# Minibinder design against the molybdopterin synthase catalytic subunit

The target was the molybdopterin synthase catalytic subunit from Bacillales.

Target sequence: MFEIIATPIDTGKVTEHVMHRNAGAVVTFIGTVRELTGEQKTLYLEYESYVPMATAKLEQIGREIAEKWPGTKSAIVHRIGRLEIGDAAVVIAVSSPHRAHAYEANRHAIERIKEMVPIWKKEHWENGEEWIGNQQGTVAYPTGKPEVDQ

Starting binder sequence: SDIKIVAIREVLKRNFWPDLPDEKMKITRVSDNRFFVEIEAGKFYAEYHEKPDGVEYRYFNEEGKFLFPIFVKR

Co-folded model of the target and the binder:
Amino acid sequence: MFEIIATPIDTGKVTEHVMHRNAGAVVTFIGTVRELTGEQKTLYLEYESYVPMATAKLEQIGREIAEKWPGTKSAIVHRIGRLEIGDAAVVIAVSSPHRAHAYEANRHAIERIKEMVPIWKKEHWENGEEWIGNQQGTVAYPTGKPEVDQ
Amino acid sequence: SDIKIVAIREVLKRNFWPDLPDEKMKITRVSDNRFFVEIEAGKFYAEYHEKPDGVEYRYFNEEGKFLFPIFVKR
């Protein structure tokens, strides 16, 4: 289960997907929308993604986990569209025979999502907005996206 | 064969679809630097832009909205 969806994430379903008889632990990470980002008060977020490319990267992360920690099973679901304060933006579940590996693999997943999955968020503040993108081996843009006619 | 199409295909396979057979990724030229890419999973535009120290690949959805770039250093 490696999905980009435009509807609320069913955290229980994601967690259940990785359960199996040889799992000694299940670790679930829920990334939520928070009200304060530094000194800025967030009103809501918008996530955008090109689903086929983002899905391919989530699946790649799943393969990385399976290779690095044999015996683990993982699931990653990321929500796109408009999210309110407290909504789950991402859910990552990992099961393992050994709890240490479930924690390690889960941390690997969230760090890799931030590094390579093409998902952008636009934070909507009081009197402002800003795109906050992920890194894809790209040049940083002051506006969060390339300027036209370069 | 088109050198820019070869490069665009390799970058897309390396970054997204390493196991996709070449015949399943159709790339057709739209202009000197813009190409239309079709795979089972979707359709999008790729642009090829030479820079002093590498190539910047820019991706756009079917409607022409900019998505993101990938820079490949020489």

All structures and binding effects described here were predicted by computation, and none was measured experimentally.

## The edges of the interface

Round 1 made Leu12Lys in the starting binder, the first template. Leu12, in helix 1, only grazed the target's Met53. The result was a large predicted loss. No reliable bound structure emerged, but a charge may be poorly tolerated so near the nonpolar packing around that methionine.

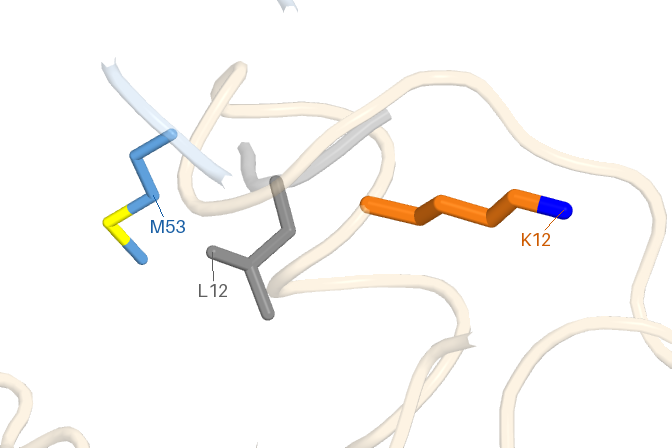
Leu12Lys laid onto the template's pose near target Met53, with the old side chain in gray, the new one in orange and target residues in blue. Only one of the repeated predictions is pictured each time, with dashes for its possible hydrogen bonds; the text goes by what most predictions agree on, which may be fewer bonds.

Round 2 tested Gly42Tyr in strand 3, where the glycine lightly brushed target Tyr50. The variant was a poorer predicted binder. Its placement was uncertain; the ring may have lacked room, or the backbone may have needed glycine's flexibility.

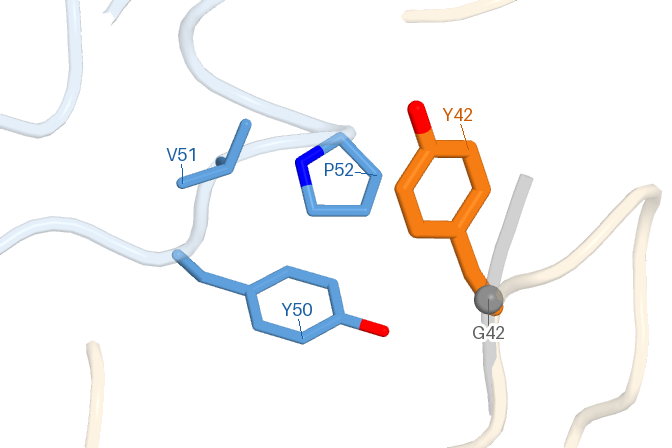
Gly42Tyr laid onto the template's pose, with target Tyr50, Val51 and Pro52.

In round 3, Phe71Ser replaced a strand 5 residue that had no consistent target contact. Predicted binding was about the same, and the template was kept. The pose shifted, but serine also found no steady partner, suggesting that the ring contributed little.

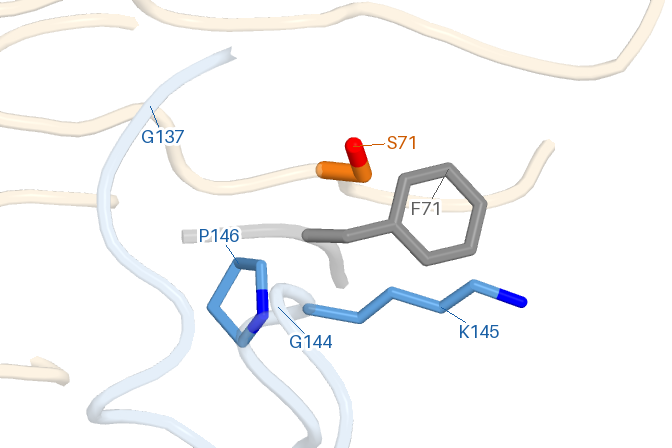
Phe71Ser, with target Gly137, Gly144, Lys145 and Pro146.

## The aromatic cluster and its loops

Round 4 combined Ala41Glu, Phe44Ser and Phe68Asn. The binder's loop residue Ala41 had grazed target Pro52, Phe44 in strand 3 had rested on target Tyr50 and Met53, and loop residue Phe68 had covered target Met53, Pro118 and Trp120. The modelled interaction got much weaker, with no dependable pose. Polar side chains probably suited this largely nonpolar surface poorly, though no single mutation could be blamed.

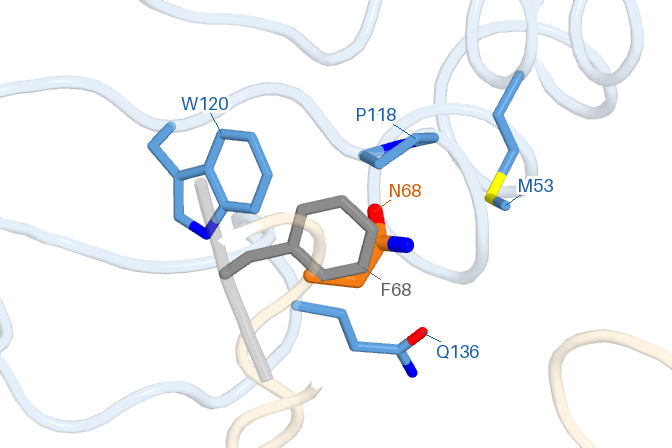
Phe68Asn, with target Met53, Pro118, Trp120 and Gln136.

Round 5 made three loop mutations: Trp17Phe, Ala41Gln and Leu67Ile. Binder Trp17 had lain against target Pro52, Met53 and Ala56, Ala41 near target Pro52, and Leu67 against target Tyr50. Together they were predicted to impair binding. The complex could not be modelled confidently, so a poorer fit from the smaller ring or reshaped side chains was only a possibility.

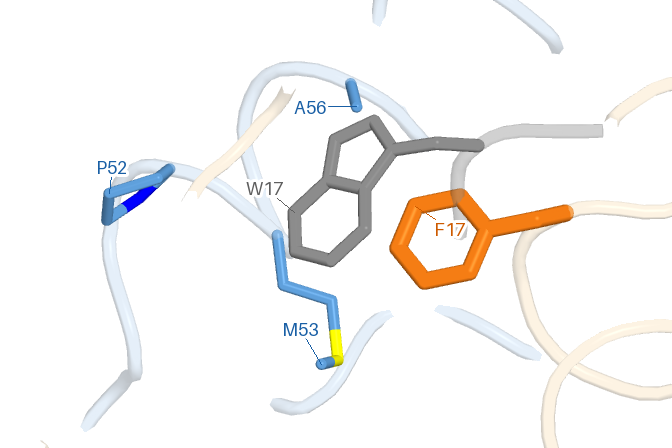
Trp17Phe, with target Pro52, Met53 and Ala56.

Round 6 joined Trp17Phe to Ala41Gly and Ile70Leu, altering the same two positions beside target Pro52 and a loop residue without a steady contact. This set was predicted to destabilize the complex greatly, and it gave no trustworthy pose. Glycine may have loosened its loop. Although both sets shared Trp17Phe, its own cost was not isolated.

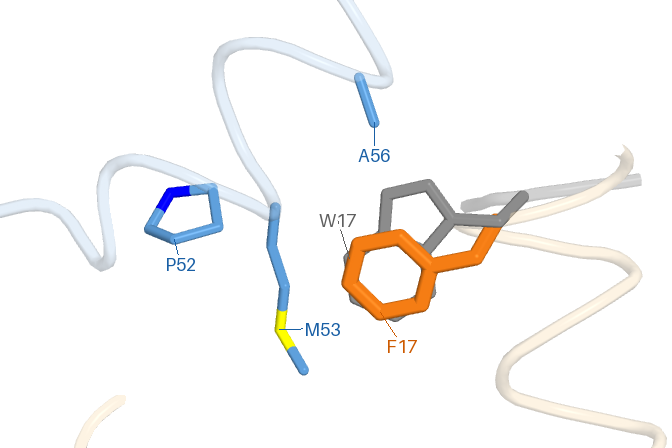
Trp17Phe in round 6, beside target Pro52, Met53 and Ala56.

Round 7 tried Phe44Ser alone, removing the ring that lay on target Tyr50 and Met53. A predicted loss followed, again without a reliable structure. Serine was probably too small and polar to cover that patch. The loss was milder than in round 4, suggesting that one or both of the other mutations there had added harm.

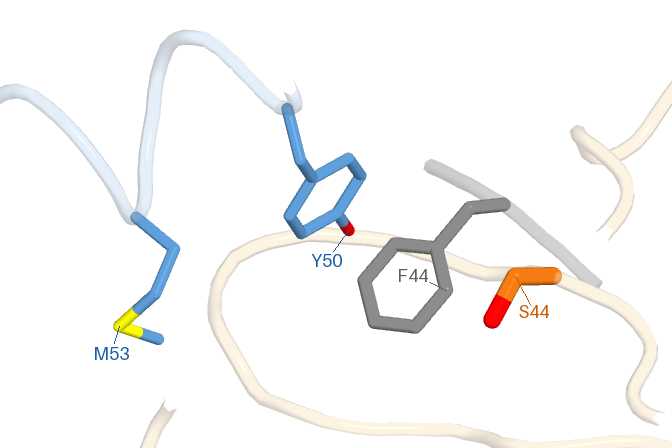
Phe44Ser, with target Tyr50 and Met53.

Round 8 introduced Phe16Val in helix 1, where the ring sat against Met53, Ala56 and Lys57 of a target helix. The variant was a far poorer predicted binder and could not be placed with confidence. Valine likely could not reach across that surface, and its branched side chain is also less suited to helices.

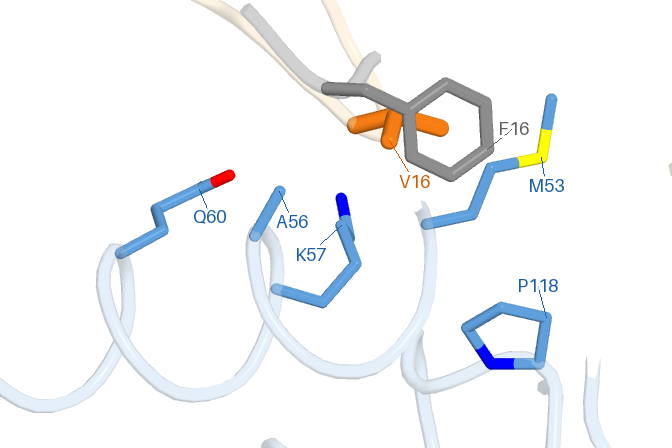
Phe16Val, with target Met53, Ala56, Lys57, Gln60 and Pro118.

In round 9, Ile70Asn changed a loop residue with no lasting target contact. The modelled interaction was essentially unchanged. Asparagine made no steady contact either, which probably explained the tolerance. The starting design remained the template.

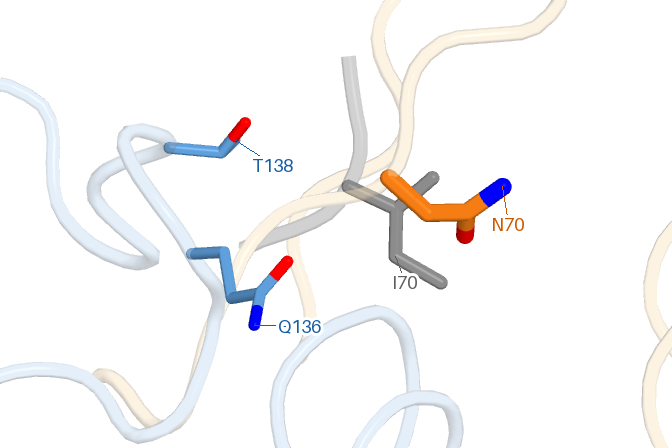
Ile70Asn, with target Gln136 and Thr138.

## Helix 1 and the target's Lys57

Round 10 made Asn15Glu in helix 1, where the asparagine had a backbone hydrogen bond with target Lys57. It produced a large predicted gain and became the template. Glutamate kept that bond and added a salt bridge to the same lysine, so charge pairing beside the nonpolar patch was the likely cause.

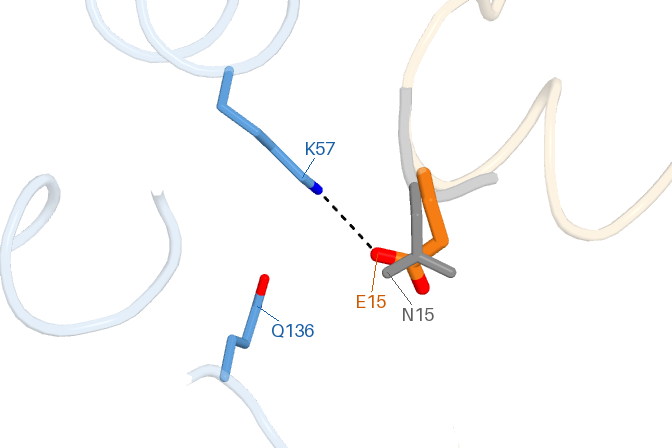
Asn15Glu, with target Lys57 and Gln136.

Round 11 tested Phe16Trp, enlarging the ring that touched target Met53, Ala56 and Lys57. The modelled interaction got weaker, and the mutation was dropped. Tryptophan kept those partners and also reached target Pro118, so the contacts alone did not explain the loss. Taken with Phe16Val, the result suggested a site sized for phenylalanine.

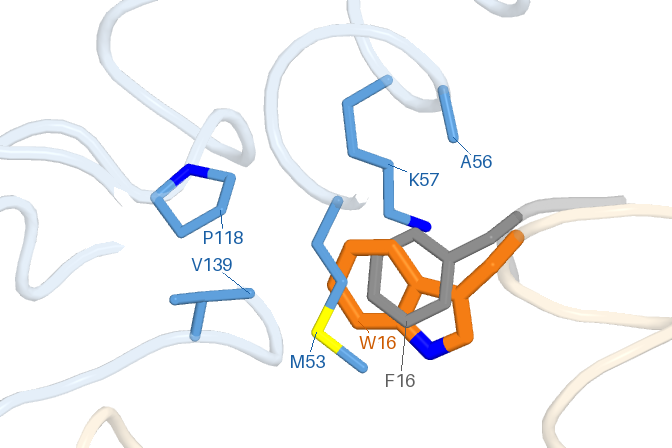
Phe16Trp, with target Met53, Ala56, Lys57, Pro118 and Val139.

In round 12, Glu15Gln replaced the residue that held target Lys57 through a backbone hydrogen bond and a salt bridge. This was predicted to impair binding severely, so Glu15 stayed. The hydrogen bond survived, but the salt bridge vanished and the pose moved. Glutamine is about as long as glutamate but neutral, like asparagine, which pointed to charge as the important property.

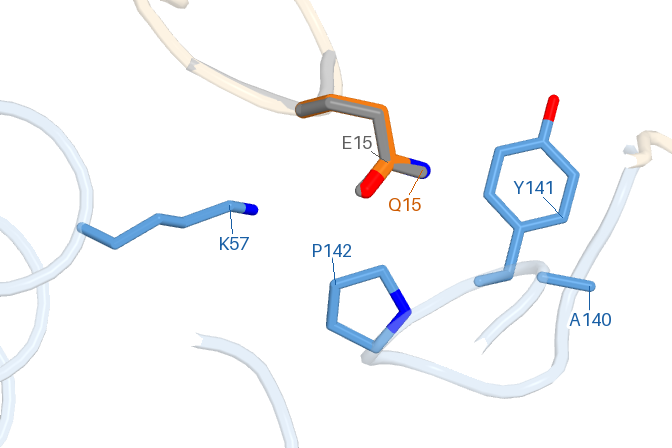
Glu15Gln, with the template laid onto the new pose near target Lys57, Ala140, Tyr141 and Pro142.

## The loop facing target Pro118, and the binder's ends

Round 13 made Phe68Met at the loop position lying over target Met53, Pro118 and Trp120. The mutation was predicted to stabilize the complex and was carried forward. Methionine still touched target Met53 and Pro118 but gave up Trp120. Its flexible chain may have fitted the surface better than the rigid phenyl ring.

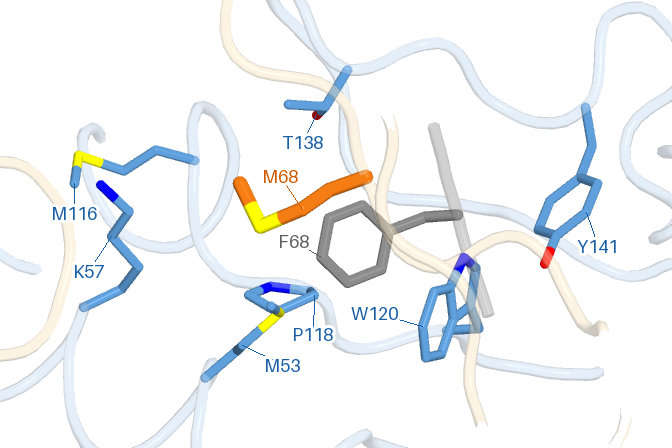
Phe68Met, with target residues including Met53, Met116, Pro118 and Trp120.

Round 14 placed Ser1Arg at the binder's N-terminus, which had no stable contact with the target. Predicted binding hardly changed, and the template stood. The pose shifted, but arginine gained no steady partner, presumably because it lay too far away.

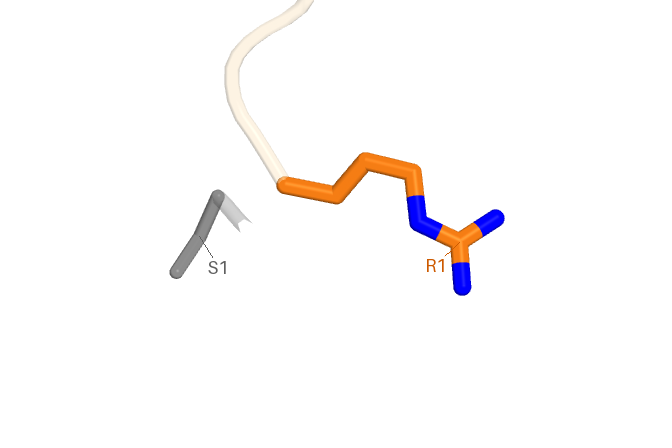
Ser1Arg, with no target residue near enough to be drawn.

Round 15 combined Lys43Met, Phe66Val and Met68Tyr. In the template, Lys43 in strand 3 had a backbone hydrogen bond with target Tyr50, loop residue Phe66 had one with target Tyr141, and Met68 touched target Met53 and Pro118. The variant was a better predicted binder and became the template.

In its shifted pose, binder Met43 kept the bond with target Tyr50, Val66 gave up its bond and only skimmed target Trp120, and Tyr68 lay against target Lys57 and Pro118. Elsewhere, binder Pro69 settled onto target Trp120, while binder Asn61 lost contact with target Tyr50. Repacking of the loop may have accounted for the gain, but the credit could not be divided among the mutations.

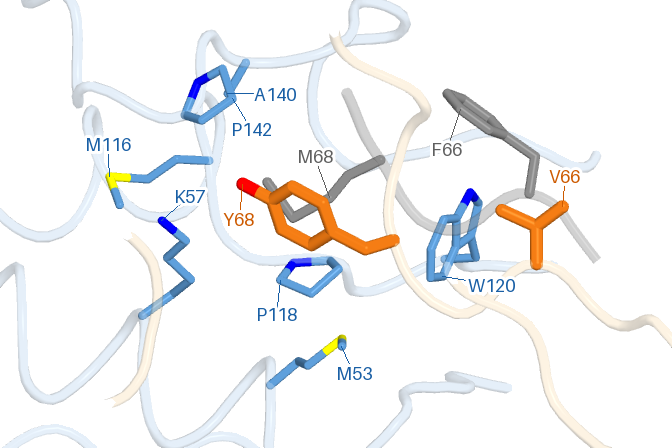
Met68Tyr and Phe66Val, with target residues including Met53, Lys57, Pro118 and Trp120.

Round 16 brought together Trp17Ile, Tyr68Gln and Pro69Tyr. Binder Trp17 had covered target Pro52, Met53 and Ala56, Tyr68 had met target Lys57 and Pro118, and Pro69 had rested on target Trp120. The predicted loss was large, and the set was discarded. No credible pose was obtained; removing two aromatic contacts and a loop-stiffening proline may have disturbed several patches at once.

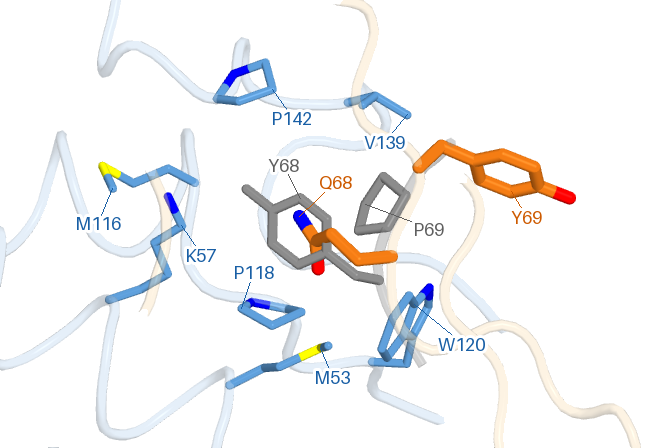
Tyr68Gln and Pro69Tyr laid onto the template's pose, with target residues including Lys57, Pro118 and Trp120.

Round 17 tested Lys73Pro in strand 5, where the lysine had no persistent target contact. The predicted effect was neutral, and the mutation was not kept. Proline likewise made no steady contact, and a position so near the chain's end probably tolerated its backbone constraint.

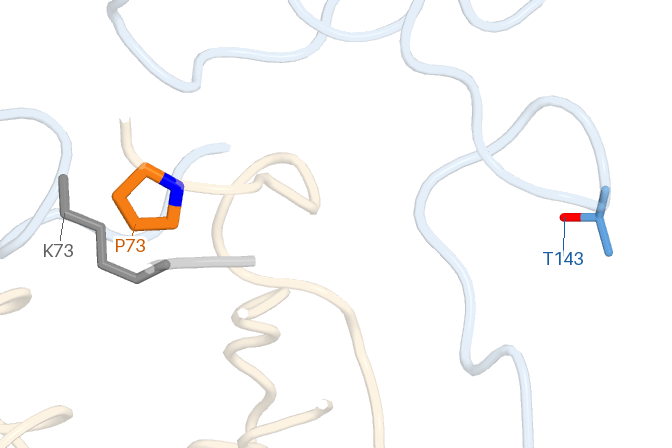
Lys73Pro, with target Thr143.

## The interface as a whole

The best design came from round 15. It differed from the start by Asn15Glu, Lys43Met, Phe66Val and Phe68Tyr, and was a far better predicted binder, with a confidently modelled interface.

Final binder sequence: SDIKIVAIREVLKREFWPDLPDEKMKITRVSDNRFFVEIEAGMFYAEYHEKPDGVEYRYFNEEGKVLYPIFVKR

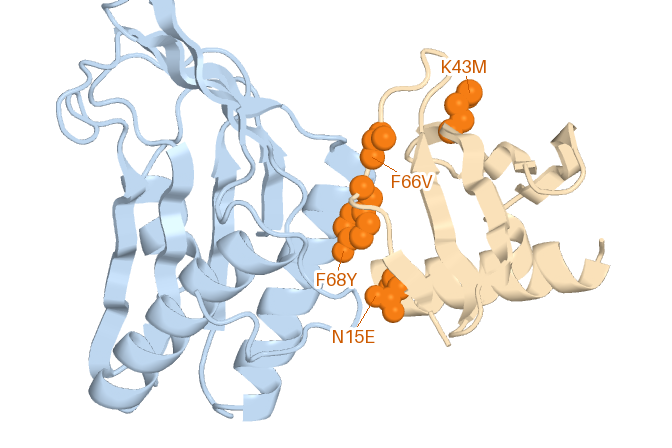
The final complex, with the target in pale blue, the binder in pale orange and side chains that differ from the start as orange spheres.

The predictions favored an aromatic cluster around the target's Met53, formed by binder Phe16, Trp17, Phe44 and Tyr59. Single mutations supported phenylalanine at 16 and 44, whereas Trp17 was changed only in combinations and Tyr59 was never varied. Beside this cluster, the clearest preference was for a negative charge at binder position 15 to pair with target Lys57.

Over target Pro118, the predictions favored methionine at binder position 68, or tyrosine together with Met43 and Val66, an arrangement that put Pro69 on target Trp120. The modelled interface was completed by binder Ala41 on target Pro52, binder Met43 and Leu67 at target Tyr50, and an untested salt bridge from binder Lys65 to target Glu48.

On the binder, the predictions argued against lysine at 12, tyrosine at 42, a neutral amide at 15, a smaller or larger side chain at 16, and serine at 44. The single mutations tried at positions 1, 70, 71 and 73 made little predicted difference.